# Mutating a minibinder against a Massilia heavy-metal-associated domain

The binder covers a surface made mostly of β-strands and neighboring loops on a heavy-metal-associated domain-containing protein from Massilia. The target sequence may represent just one domain of that protein.

Target: MIHQNLQLAGVLDAAGVAKITKALRAIDGVAEAVASDGASRVGIVYDSDSTSAQEIAAVLERAGYPLHDKPKSGGGCCGACGGSGH

Starting minibinder, 73 residues: PPLSPEEMVAAFLRILAEFEEAKERGLSREELRRYKRRLSRFYSLFVENSGEYADLFWDYNEAYNYIDERLAQ

Co-folded model of the target and the binder:
């Protein structure tokens, strides 16, 4: 099992804690997710054979709580966004 | 009788401080396994009281990950 702390771009409130905890625990292979009201960090425990850090990051982004230290965004630049806007 | 949450936190912080000092001197595989076992006893406290002990759970995750990386060598 991988034990990892993730830095979020924003600060969590009580609703955000509940939302991301539920969303993360729904991922197959995530054993625990712990977050705190007023923090910008979430601790997770997951099985690297069942899920990945990229999958977890995608779930957080979909929930509206993207990671602060995400990979360089050059591959997904604003041009791609224009394509979906049409 | 179970330890109070305050007593559990104090015990955890003591173990974590010992672990951090031991890292500077070098840890044997036996020491790594011992610290992993000692730290893992606090897992349920942090999970059952998530939010209250989130900072401690994050410290726990860092120590546990360090130990597992070393033991995997």
């Amino acid at each position: 099992m991988i034990h990892q702390n993730l830095q979020l771009a924003g600060v969590l409130d009580a609703a955000g804690v509940a939302k991301i905890t539920k969303a993360l625990r729904a991922i197959d292979g995530v054993a625990e997710a712990v977050a705190s009201d007023g923090a910008s960090r979430v601790g997770i425990v997951y099985d690297s054979d069942s899920t990945s850090a990229q999958e977890i990051a995608a779930v957080l982004e979909r929930a509206g709580y993207p990671l602060h230290d995400k990979p360089k965004s050059g591959g997904g630049c604003c041009g791609a966004c224009g394509g979906s806007g049409h | 009788p179970p330890l109070s949450p305050e007593e559990m936190v104090a015990a955890f912080l003591r173990i974590l401080a010992e672990f951090e000092e031991a890292k500077e001197r070098g840890l044997s595989r036996e020491e790594l396994r011992r610290y992993k076992r000692r730290l893992s006893r606090f897992y349920s406290l942090f999970v059952e009281n998530s939010g209250e002990y989130a900072d401690l759970f994050w410290d726990y995750n860092e120590a546990y990950n360090y130990i597992d990386e070393r033991l995997a060598q």

At the start, the binder's third helix supplies most of the interface. Its Phe57 lies against target Val34, Gly43 and Val45, while its Trp58, Tyr60, Asn61 and Tyr64 follow the target strand running from His3 to Asn5.

All structures here, and all verdicts on whether binding improves, worsens or holds, are computed rather than measured. Each mutant is built on and compared with the parent, the best design so far.

## Mutant 1

W58F+Y64M+N65Q+D68N is predicted to strengthen binding and becomes the parent. Binder Phe58 keeps tryptophan's contacts with target Asn5 and Arg41 but trades Ser36 and Ala39 for Val42 and Gly43, suggesting that the smaller ring sits closer to the strand. Binder Asn68 gains a hydrogen bond to target His3, Met64 preserves the packing there, and Gln65 stays peripheral. No single mutation can be given the credit.

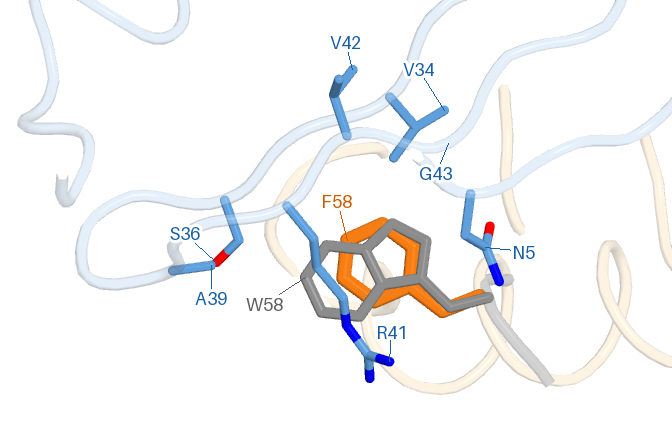
W58F, with the old side chain gray, the new one orange, and target residues including Asn5, Arg41, Val42 and Gly43 blue. These views use one predicted model apiece and draw its polar contacts as dashes; the text follows the consensus of the predictions, so the two can differ.

## Mutant 2

With G51S+A54T+F57Y+Q65R, predicted affinity falls. Binder Tyr57 still meets target Val34 and Gly43, Thr54 still meets Ser36, and Arg65 remains marginal, while Ser51 loses glycine's faint contacts. An added hydroxyl may suit the nonpolar patch under position 57 poorly, but the contacts show no clear cause.

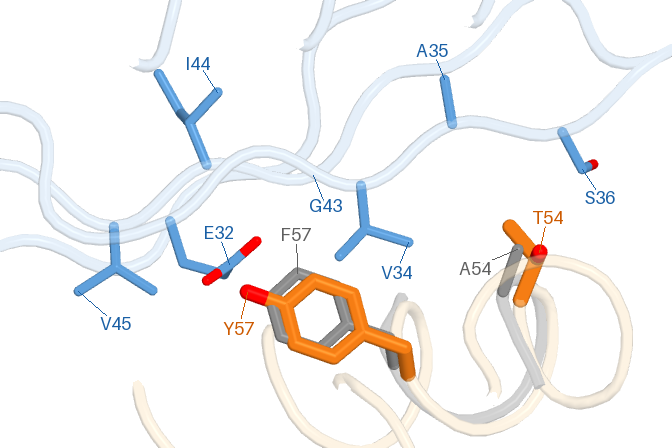
F57Y and A54T beside target Val34, Ser36 and Gly43.

## Mutant 3

F58E+E62A+M64S is strongly disfavored by the calculation, which finds no reliable placement for the binder. In the parent, Phe58 covers target Asn5 and Arg41 through Gly43, and Met64 leans on target His3. Exchanging them for a carboxylate and a short polar group probably removes useful packing.

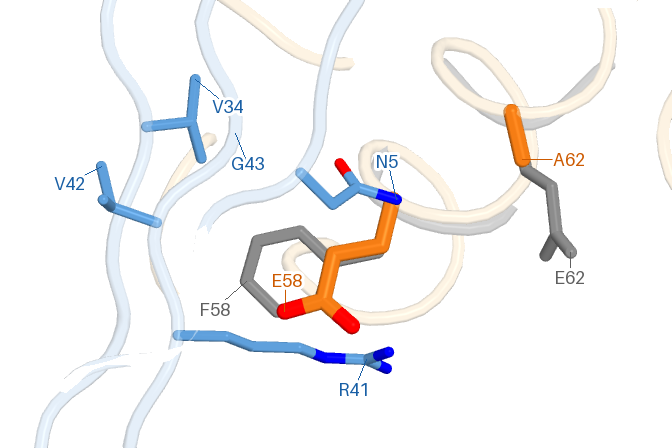
F58E and E62A laid onto the parent's pose, near target Asn5, Arg41 and Gly43.

## Mutant 4

N61G+N68Y is predicted to destabilize the complex severely, leaving its geometry uncertain. The parent's Asn61 hydrogen-bonds to target Asn5 and to the backbone of Gln4 and Ile44. An amide can both donate and accept such bonds, whereas glycine has no side chain and also tends to loosen helices. Replacing binder Asn68, a partner of target His3, may add to the cost.

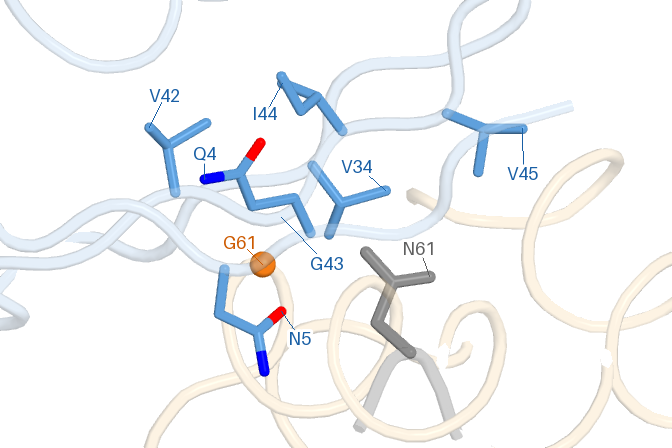
N61G superimposed on the parent's pose, with target Gln4, Asn5 and Ile44.

## Mutant 5

L45F+E52R leaves predicted affinity about level, so the parent stays. Neither binder position makes lasting contact with the target before or after mutation.

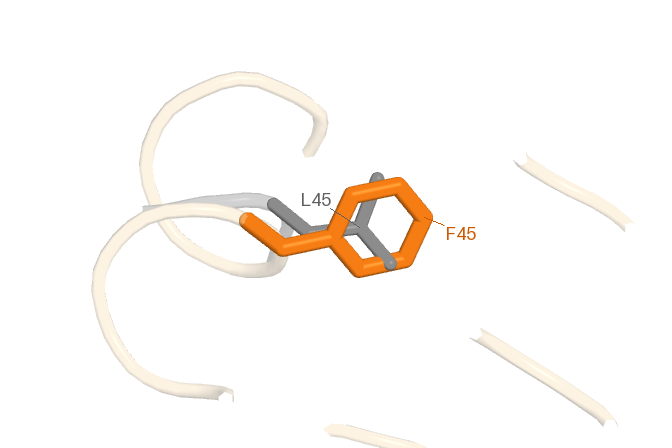
L45F, with no target residue near enough to draw.

## Mutant 6

P1S+V9A is expected to help and is carried forward. Neither binder residue, at the N-terminus or in the first helix, engages the target. Elsewhere, binder Phe57 gains packing with target Val45 and binder Asn61 with target Gln4, while binder Ser50 loses its contact with Val34. The effect seems indirect, and its mechanism is unclear.

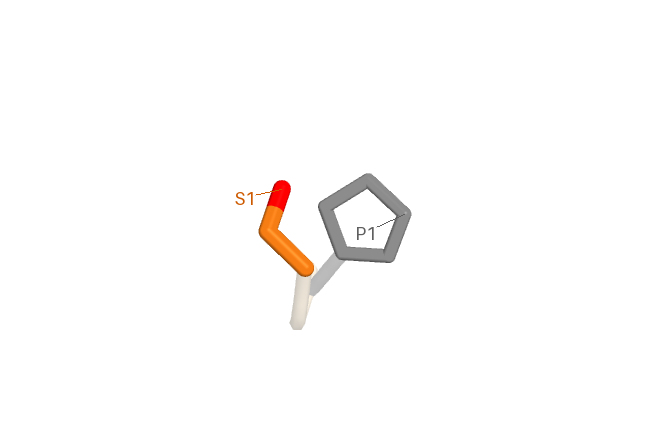
P1S, with no target residue in drawing range.

## Mutant 7

For A54S+N61Y+Q65I, predicted affinity falls sharply, and no dependable pose emerges. The parent's Ala54 and Gln65 only graze the target, so suspicion rests on losing Asn61. A bulky tyrosine is unlikely to reproduce that amide's bonds to two target strands.

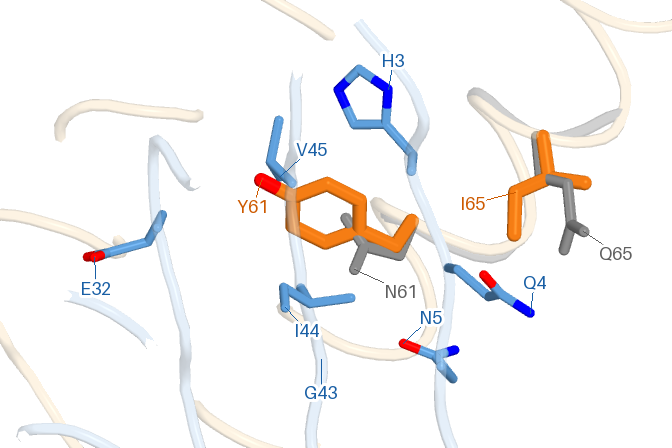
N61Y and Q65I placed on the parent's pose, near target His3, Gln4, Asn5 and Ile44.

## Mutant 8

G51H+F58E+E62T+N68T is expected to hurt badly, and the binder cannot be placed with confidence. Of the residues replaced, only Phe58 makes substantial contact in the parent. As in mutant 3, glutamate seems a poor substitute for the ring, even with the positive charge of target Arg41 nearby.

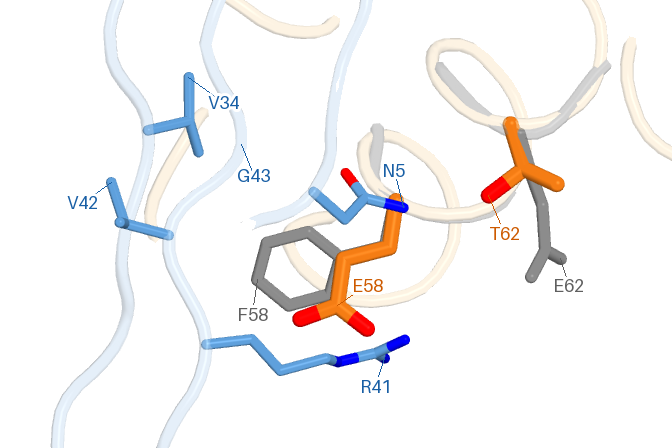
F58E and E62T overlaid on the parent's pose, with target Asn5, Arg41 and Val42.

## Mutant 9

Y43F+S50N+N61S+E62H is predicted to weaken binding greatly and yields no trustworthy complex. Serine at binder position 61 can form hydrogen bonds, but it is probably too short to link target Gln4, Asn5 and Ile44. The other mutations, including removal of the binder's Tyr43 hydroxyl near target Glu32, may contribute.

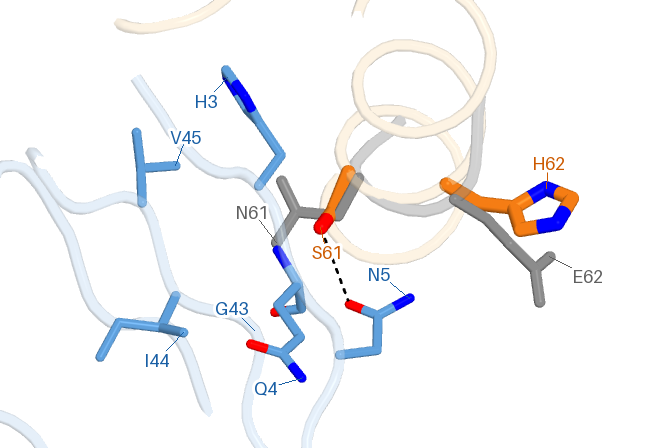
N61S and E62H near target Gln4, Asn5 and Ile44.

## Mutant 10

V47I+D55V+F57N+N61L is heavily disfavored by the calculation, with the binding mode unresolved. The binder loses the Phe57 ring that covers target Glu32, Val34, Gly43 and Val45. Its Leu61 is close to asparagine in size but cannot make side-chain hydrogen bonds. Either loss could account for the result.

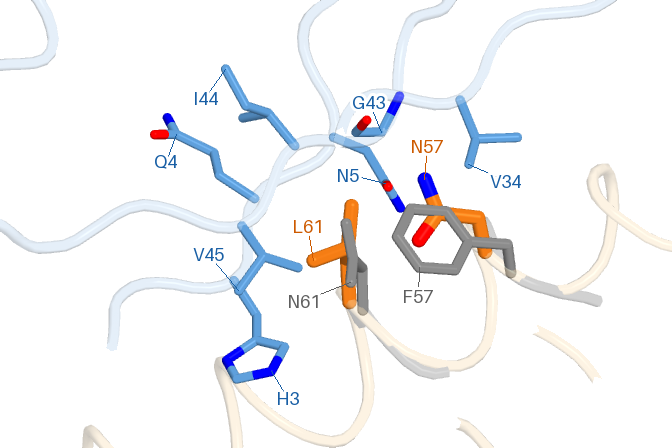
N61L and F57N laid onto the parent's pose, with target Gln4, Val34, Ile44 and Val45.

## Mutant 11

L27M+G51E+Q65N makes little difference to predicted binding and is not kept. Binder position 27 stays off the interface, Glu51 exchanges faint contacts around target Ala35 for one with Val17, and position 65 still just brushes target His3.

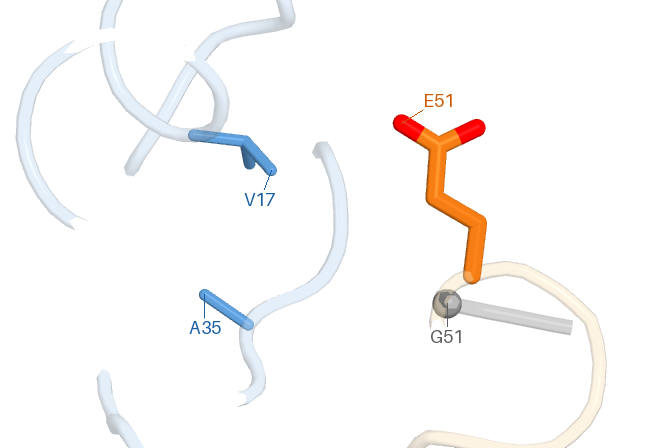
G51E with target Val17 and Ala35.

## Mutant 12

Y43A+M64Y+Q65F is predicted to weaken binding. Binder Ala43 no longer reaches target Glu32, against which tyrosine rested, while positions 64 and 65 keep their respective firm and faint contacts with target His3. The lost packing is a plausible cause, though the return to Tyr64 could also matter.

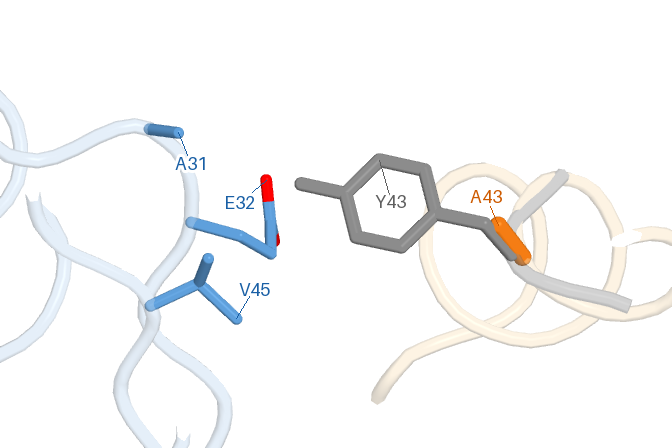
Y43A beside target Ala31, Glu32 and Val45.

## Mutant 13

Y43R+S44P+F46L is predicted to stabilize the complex and becomes the parent. Binder Arg43 keeps the packing against target Glu32 and adds a salt bridge, as suits a long, positive side chain facing a carboxylate. Binder Val47 now reaches target Val34, which Leu46 also skims. Pro44 makes no steady contact but might reshape the second helix, so the gain cannot be assigned to charge alone.

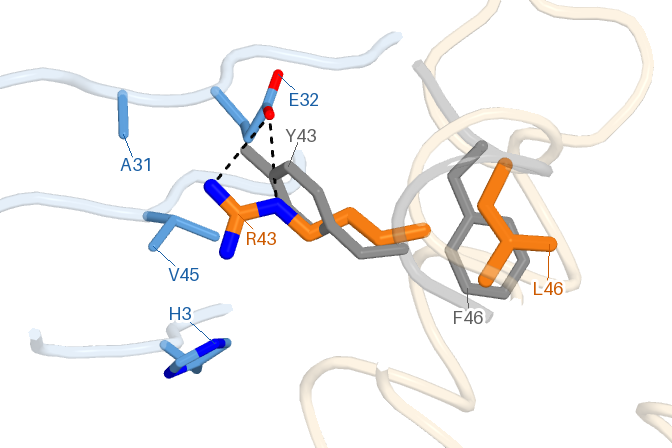
Y43R and F46L with target Ala31, Glu32 and Val45.

## Mutant 14

P44D+L46F+E62D is expected to hurt. Binder Asp62 gains a hydrogen bond to target Asn5, but binder positions 46 and 47 both lose touch with target Val34. The changes in the second helix may outweigh the new bond.

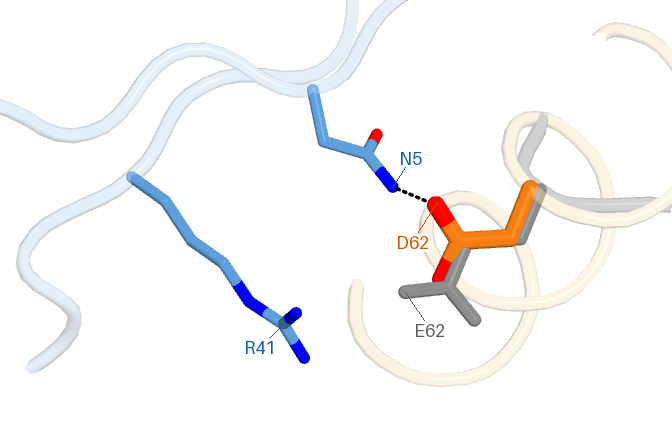
E62D near target Asn5 and Arg41.

## Mutant 15

With E18R+E21R+D59E, predicted affinity holds steady and the parent is retained. None of these binder positions engages the target, which may be why even the charge reversals in the first helix are tolerated.

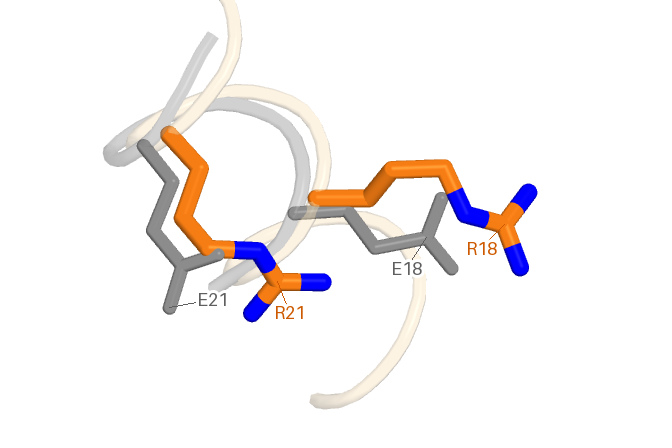
E18R and E21R, with no target residue close enough to show.

## Mutant 16

F58D+Y60I+N61Y+M64S is predicted to destabilize the complex drastically, and no credible pose remains. The binder loses its Phe58 ring and Asn61 amide together, along with the Tyr60 and Met64 side chains that rest on target His3. Their separate costs cannot be untangled.

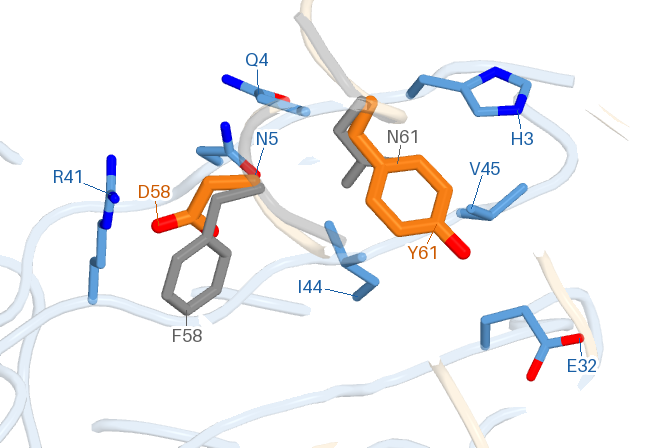
N61Y and F58D superimposed on the parent's pose, near target His3, Asn5, Arg41 and Ile44.

## Mutant 17

R43T+L46M+V47H+F58Y is disfavored by the calculation. New hydrogen bonds join binder Tyr58 to the backbone of target Ser36 and Arg41, and binder His47 to target Arg25 and Glu32. Binder Asp55 and Asn68 gain bonds too. However, the salt bridge to Glu32 disappears, as does packing of binder positions 47 and 57 on target Val34 and Val45, respectively. Polar groups must shed water to pair up, so the added bonds may not repay these losses.

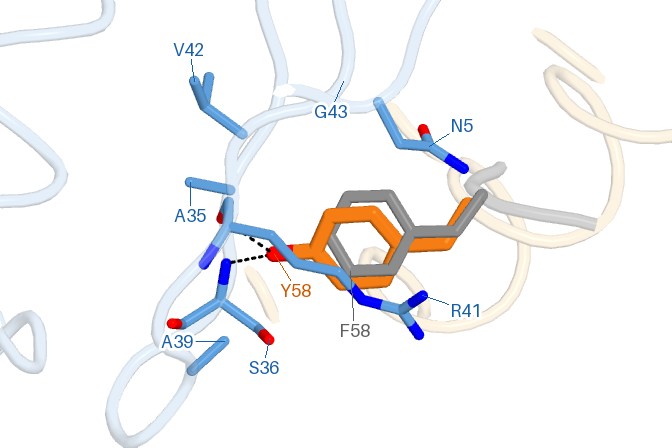
F58Y among target Asn5, Ser36, Ala39 and Arg41.

## Mutant 18

With F57L+E62S, predicted affinity falls steeply and the binder's position becomes uncertain. The parent's Glu62 only grazes the target, making Phe57 the likelier source of the loss. Leucine is hydrophobic too, but it may lack the broad, flat face needed to cover target Gly43 and the neighboring valines.

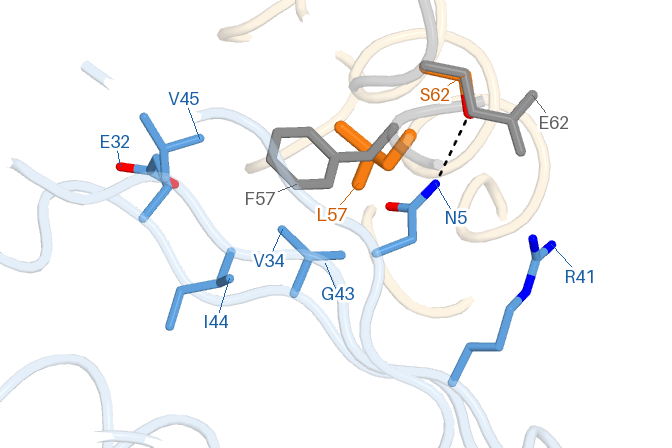
F57L and E62S with target Asn5, Val34, Gly43 and Val45.

## Mutant 19

R34M+R43L+S50A+E62D is roughly neutral in the calculation and is not adopted. The binder gives up its salt bridge to target Glu32, along with packing by Val47 on target Val34 and by Phe57 on target Val45. In exchange, binder Ala50 meets Val34, Asp62 hydrogen-bonds to target Asn5, and Asp55 forms a salt bridge with target Arg41. The gains and losses appear to cancel.

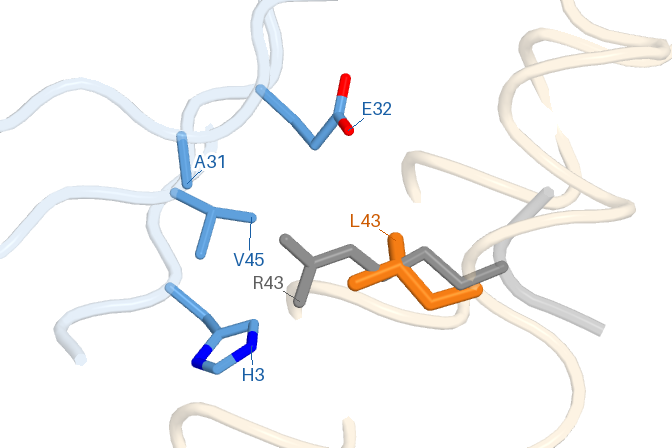
R43L beside target Ala31, Glu32 and Val45.

## What this target wants from a binder

The best design is mutant 13, whose predicted binding is far stronger than that of the starting design. It carries P1S+V9A+Y43R+S44P+F46L+W58F+Y64M+N65Q+D68N.

Final sequence: SPLSPEEMAAAFLRILAEFEEAKERGLSREELRRYKRRLSRFRPLLVENSGEYADLFFDYNEAMQYINERLAQ

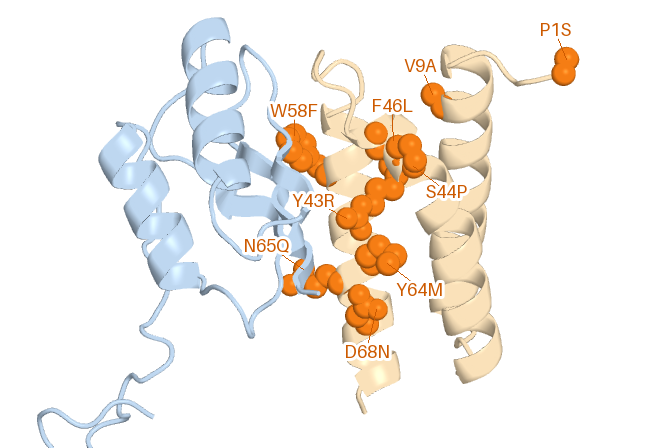
The final complex, with the target pale blue, the binder pale orange, and side chains that differ from the start as orange spheres.

The predictions favor a helix lying against the target's strands, with an asparagine at binder position 61 bonding to target Asn5 and the backbone of Gln4 and Ile44. Beside it they favor phenylalanine at 57, over target Val34, Gly43 and Val45, and at 58, against target Asn5 and Arg41 through Gly43. Binder Tyr60 and Met64 supply packing on target His3.

At the edge, the best model sets binder Arg43 against target Glu32 and binder Val47 against target Glu32 and Val34, although other contacts seem able to compensate for that salt bridge. Several positions away from the interface accept changes with little predicted cost.

The predictions argue against replacing Asn61, removing the ring at 57 or placing an acid at 58. Every such mutant fares far worse, though each carries other mutations as well. They also give no advantage to extra hydrogen bonds that come at the expense of packing on the target's valines.